Q: What is the starting design, and how does it sit on its target?

The target is the flagellar export chaperone FliS from Nocardioides: MYSNPGYSNPGPRADARAAYLGNSVATASPAQLLIMLYERLVLDVRRGLEAQEQHRVGEAHQHLVHAQEIVLELRSSLDTDAWEGGPALASIYDFLHLQLIRANVKKDAELTRGCLALVEDLCATWRQAALAAAQAA

The binder is a nanobody, numbered sequentially rather than by an antibody scheme: QVQLVESGGGLVQAGGSLRLSCVVSGSTFSINVAGWYRQAPGKQRELVAAIFSSGIILYVDSVKGRFTISKDNAKKTVYLQMNSLKPEDTADYFCNLLNMRRPTDQVWGQGTQVTVSS

A: All structures and outcomes here are computed, not measured: effects on binding reflect how a model rates the predicted interface. The binder's Leu47, Phe52, Ile56 and Leu58 cover a helical target surface including Leu33, Met36, Leu37, Ile70 and Glu73. Its CDR3 loop lies against target Pro30, Leu34 and Ser77.

Q: What do the binder substitutions Ser54Gly, Ile56Phe and Pro103Gln do together?

A: The predicted effect is strongly negative, so the starting design remains the parent sequence. Ser54 hydrogen-bonded to target Glu73, Ile56 lay against target Glu69, Ile70 and Glu73, and Pro103 met target Pro30. The variant cannot be placed reliably, and no single substitution can be blamed.

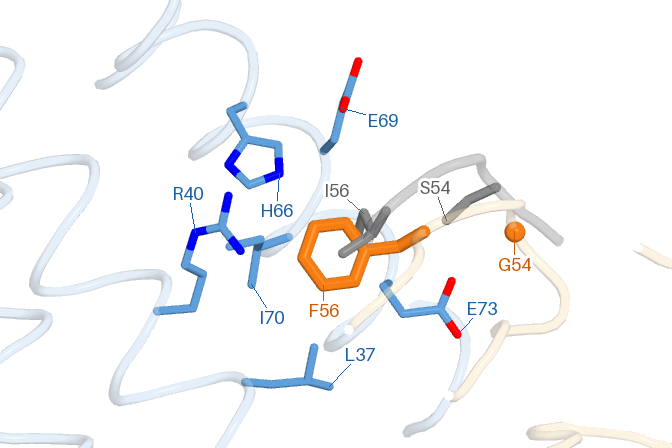
Ile56Phe and Ser54Gly near target Glu69, Ile70 and Glu73, with old side chains gray, new ones orange and target residues blue. Dashes in these pictures mark polar contacts in a single prediction; the description keeps to bonds found in a majority of the models.

Q: And Phe52Tyr with Met100Leu?

A: That ranks worse and is dropped. Tyr52 keeps the ring's contacts with target Leu37 and Glu73 and adds a hydrogen bond to target Leu33's backbone, while Leu100 keeps methionine's partners. However, the pose shifts, and binder Asn32 loses its bond to target Glu73.

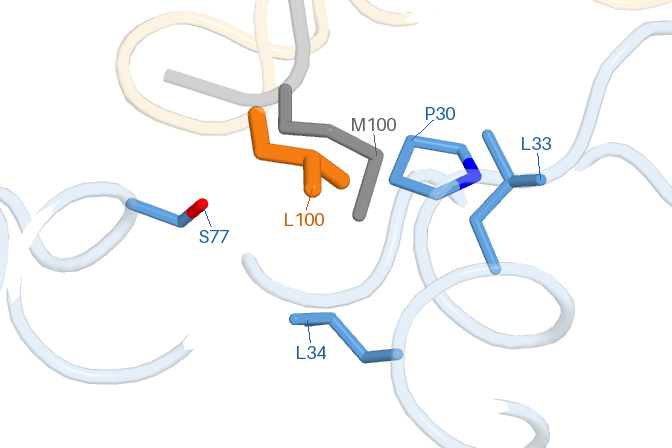
Met100Leu beside target Pro30, Leu33, Leu34 and Ser77.

Q: What about Asn32Ser with Arg101Lys?

A: The pair is predicted to boost binding and enters the parent sequence. In CDR1, Ser32 gives up hydrogen bonds to target Glu73 and Ser77. Lys101 rests along target Ser77, Leu78 and Asp79 without arginine's bonds to the backbone. Binder Val33 now meets target Leu33, but the contacts hardly explain the gain.

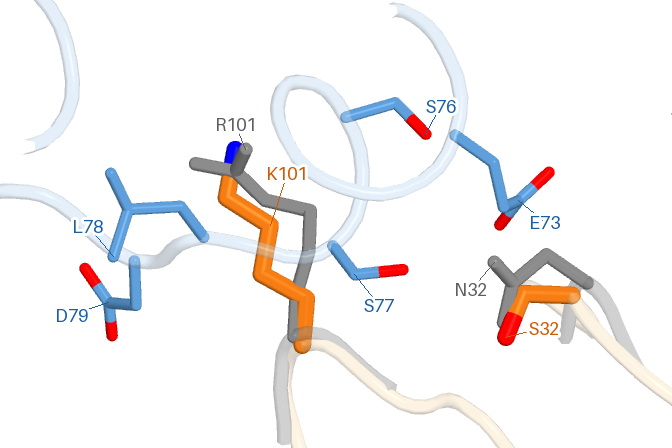
Arg101Lys and Asn32Ser near target Glu73, Ser77, Leu78 and Asp79.

Q: How do Leu98Gln and Pro103Gln fare?

A: They rank better, and both carry forward. These CDR3 positions each touched target Pro30; Gln103 still does, whereas Gln98 only grazes it. The contacts offer no clear reason.

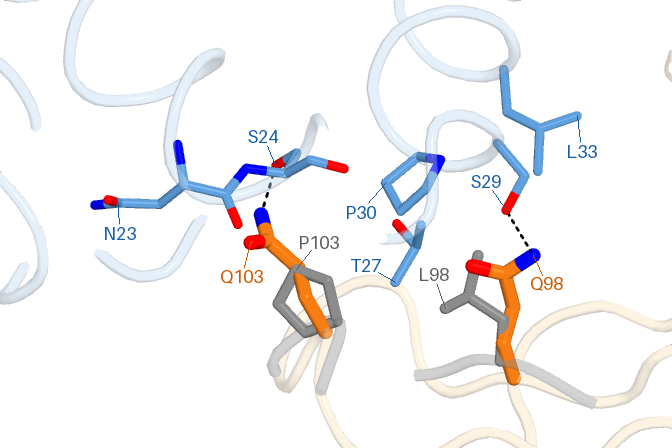
Pro103Gln and Leu98Gln around target Ser29, Pro30 and Leu33.

Q: What follows from Leu58Met with Lys101Gly?

A: A much poorer predicted binder, which is set aside. Met58 adds target Arg40 to its existing neighbors, Met36 and Leu37. Gly101, lacking a side chain, largely vacates target Ser77, Leu78 and Asp79, which may be the greater cost.

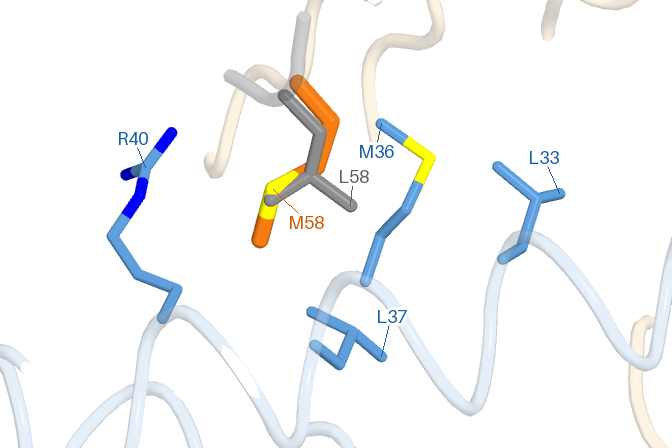
Leu58Met beside target Met36, Leu37 and Arg40.

Q: Suppose a step combines Gln98Leu, Gln103Gly and Gln106Glu?

A: It is predicted to diminish binding, and the parent sequence stays. Leu98 regains target Pro30, but Gly103 loses it, and Glu106 has less contact with target Thr27 than glutamine did. Their separate effects are unclear.

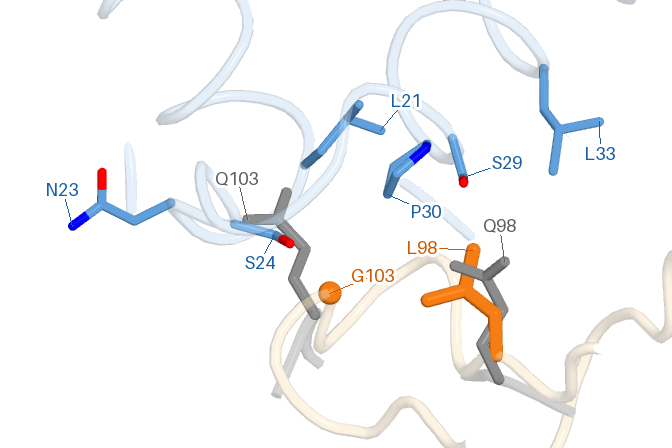
Gln103Gly and Gln98Leu near target Ser29, Pro30 and Leu33.

Q: And Val33Leu with Tyr59Phe?

A: These rank far worse and are discarded. Binder position 33 still meets target Leu33, and position 59 still only brushes target Met36. The pose shifts, and the binder's framework Leu47 loses target Leu33, perhaps because leucine at 33 fits less well than valine.

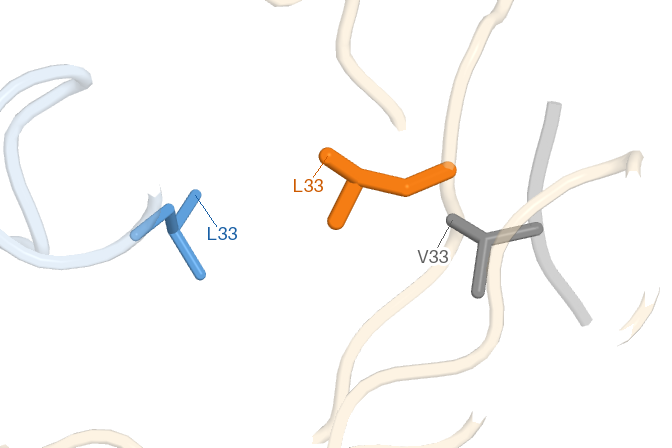
Val33Leu against target Leu33.

Q: What happens with Ser32Glu and Gln106Met?

A: The predicted effect is sharply negative, so neither is kept. Unlike the small serine, Glu32 hydrogen-bonds to target Ser77, but it also brings negative charge close to target Glu73, a likely repulsion. Met106 trades target Thr27 for Pro30.

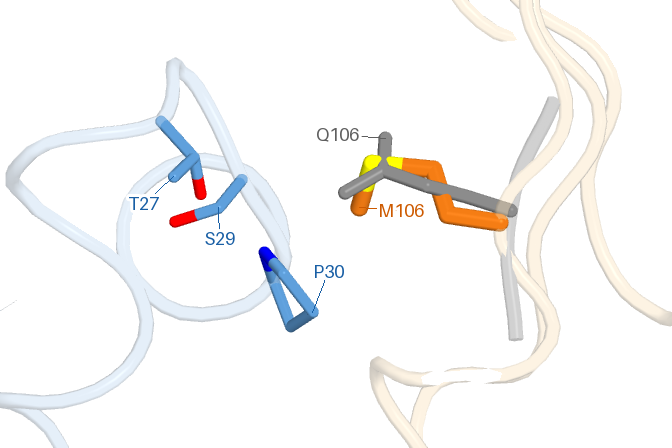
Gln106Met near target Thr27, Ser29 and Pro30.

Q: How about Ile56Val with Lys101Leu?

A: The variant ranks far below the parent sequence and is dropped. Valine shortens a side chain that reached target Ile70 and Glu73, and leucine removes a positive charge beside target Asp79. Either could matter, but no trustworthy pose emerges to inspect.

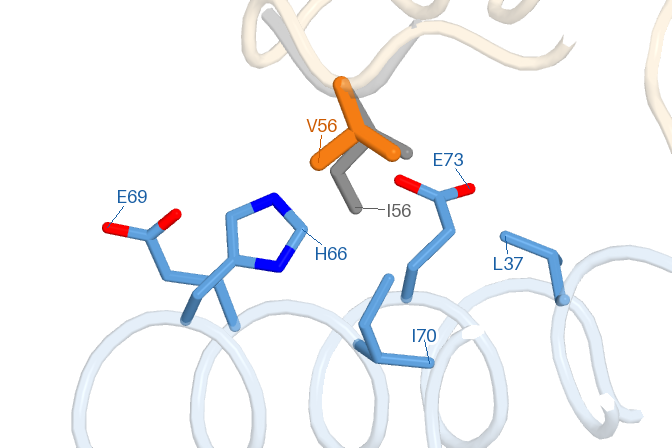
Ile56Val, overlaid on the parent's pose, near target Glu69, Ile70 and Glu73.

Q: What do Ser53Arg, Lys101Tyr and Gln106Glu bring?

A: A better predicted binder, which becomes the parent sequence. The pose shifts, and Tyr101 nestles among target Leu34, Ser77, Leu78 and Trp126, hydrogen-bonding to target Tyr93 and the Leu74 backbone. A ring with a polar tip plausibly suits this largely hydrophobic pocket, which lysine only skirted. Arg53 bonds to target Ser76, where serine had no lasting contact, and Glu106 leaves target Thr27. The credit belongs to the set.

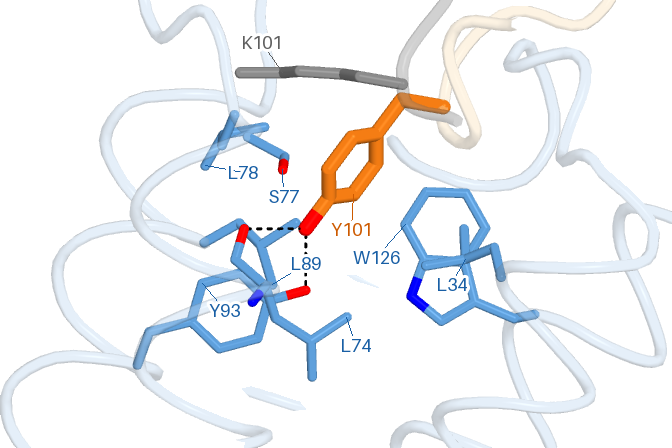
Lys101Tyr among target Leu34, Leu74, Leu78, Tyr93 and Trp126, with the old binder overlaid on the new pose.

Q: What does Val33Ile do alone?

A: It ranks worse, so valine stays. Isoleucine still touches target Leu33, but binder Gln98 loses that residue, and binder Gln103 loses a backbone hydrogen bond with target Ser29. As with leucine, extra bulk here may unsettle neighboring contacts.

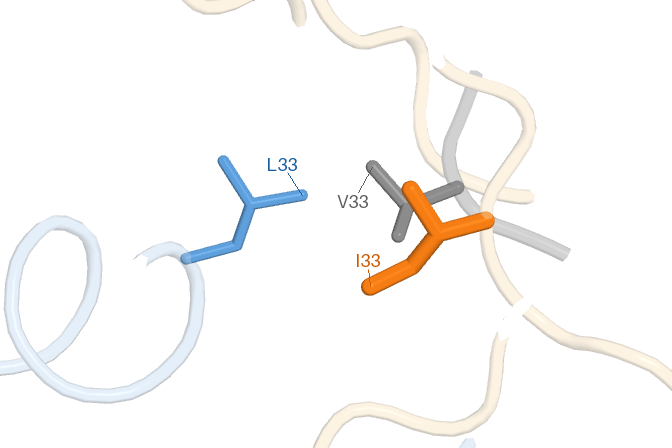
Val33Ile beside target Leu33.

Q: And Phe52Lys?

A: It is predicted to diminish binding greatly and is rejected. Phenylalanine lay against target Leu37 and Glu73; with lysine, the binder's position becomes uncertain. Any attraction to the glutamate apparently cannot replace the ring's hydrophobic contact.

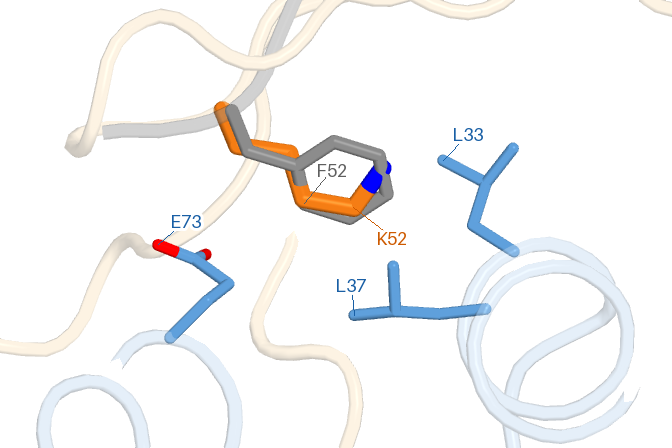
Phe52Lys near target Leu33, Leu37 and Glu73.

Q: What about Ala50Gly?

A: The predicted effect is positive, and glycine joins the parent sequence. This CDR2 position now only skims target Leu33, which binder Gln98 also loses. In exchange, binder Phe52 gains target Leu33, Leu47 regains target Gln32, and Leu58 regains target Leu37. Removing the methyl group seems to let larger neighbors settle closer.

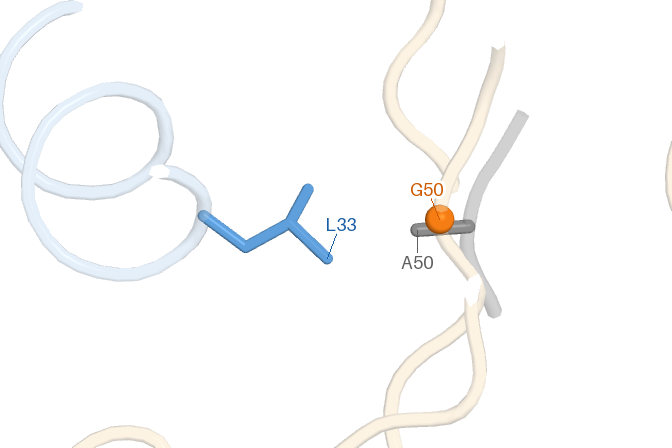
Ala50Gly next to target Leu33.

Q: How does Tyr101Arg compare?

A: It ranks far worse, so tyrosine stays. Arginine bonds to target Ser77's backbone and lies along Leu78 and Asp79, but abandons target Leu34, Trp83, Tyr93 and Trp126. Binder Met100 also loses target Ala31 and Leu37, suggesting that tyrosine anchors the loop.

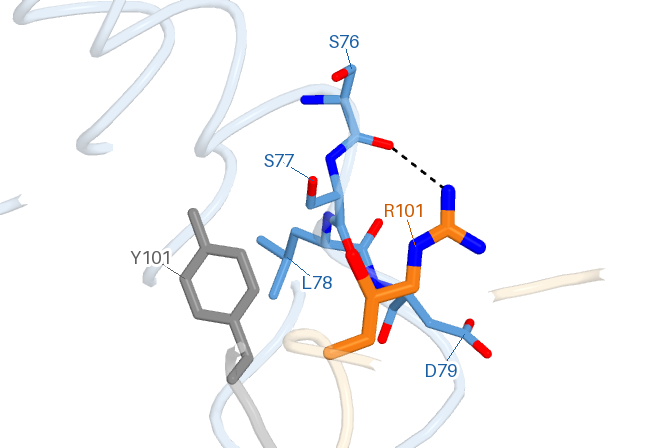
Tyr101Arg near target Ser77, Leu78 and Asp79, with the old binder overlaid on the new pose.

Q: And Gln103Pro?

A: The predicted effect is neutral, and the parent sequence keeps glutamine. Proline, which has no backbone NH, forgoes the hydrogen bonds to target Ser29 but fits against target Ser29, Pro30 and Ala31, perhaps compensating.

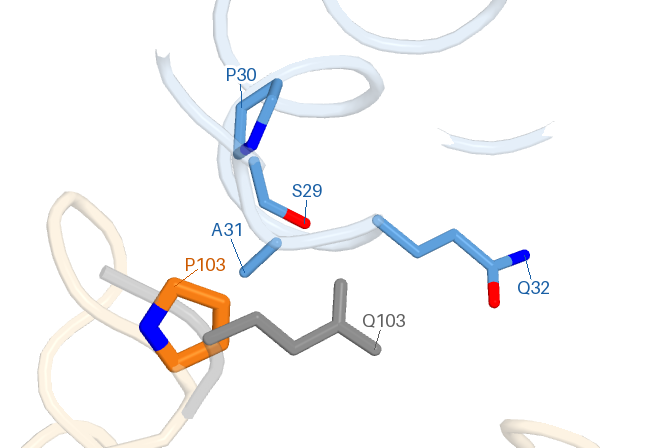
Gln103Pro beside target Ser29, Pro30 and Ala31.

Q: What comes of Ser54Tyr, Ile56Trp and Tyr101Ala?

A: A far poorer predicted binder, which is not kept. Bulky rings replace the serine bonded to target Glu73 and the isoleucine against target Ile70, while alanine is too short to fill tyrosine's pocket. No dependable pose results, and the causes cannot be separated.

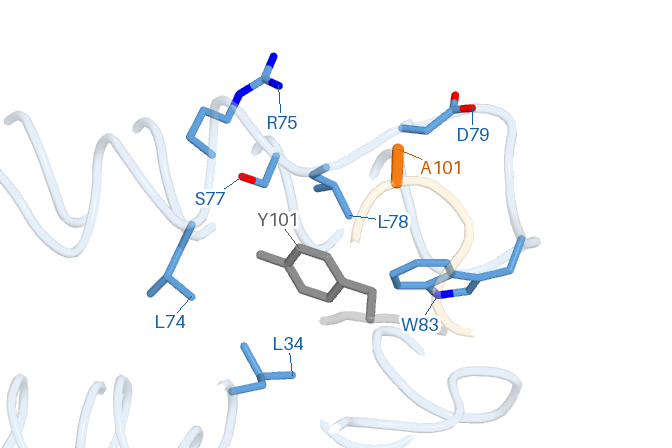
Tyr101Ala, overlaid on the parent's pose, near target Leu34, Leu74, Leu78 and Trp83.

Q: Which design is best overall?

A: The one from the Ala50Gly step, which ranks far better than the start and has a confidently predicted interface. It carries Asn32Ser, Ala50Gly, Ser53Arg, Leu98Gln, Arg101Tyr, Pro103Gln and Gln106Glu.

Its sequence is: QVQLVESGGGLVQAGGSLRLSCVVSGSTFSISVAGWYRQAPGKQRELVAGIFRSGIILYVDSVKGRFTISKDNAKKTVYLQMNSLKPEDTADYFCNLQNMYRQTDEVWGQGTQVTVSS

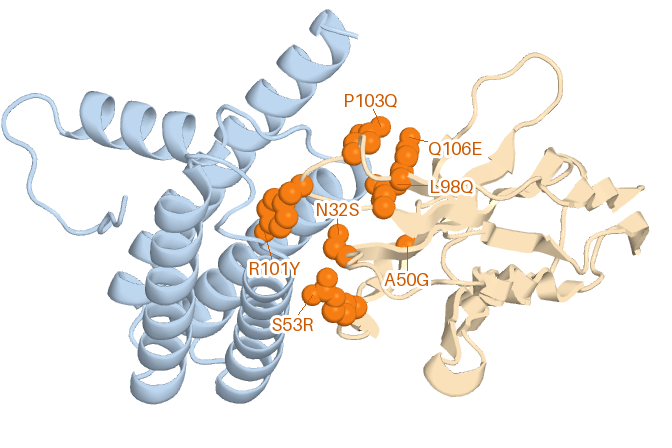
The final complex, with the target pale blue, the binder pale orange and side chains that differ from the start as orange spheres.

Q: What does this target want from a binder?

A: The predictions favor hydrophobic cover for target Leu33, Leu34, Met36, Leu37 and Ile70, supplied by binder Leu47, Phe52, Ile56, Leu58 and Met100, with compact Val33 and Gly50 leaving them room. They favor tyrosine at binder 101, reaching target Tyr93 and Trp126. Binder Arg53 and Ser54 add hydrogen bonds to target Ser76 and Glu73, while binder 103 accepts glutamine or proline.

The clearest things to avoid are lysine at binder 52, extra bulk at 33, and replacing Tyr101 with arginine. Negative charge near target Glu73, large rings at binder 54 or 56, and tiny side chains at 101 also look unfavorable, though those appear only alongside other substitutions.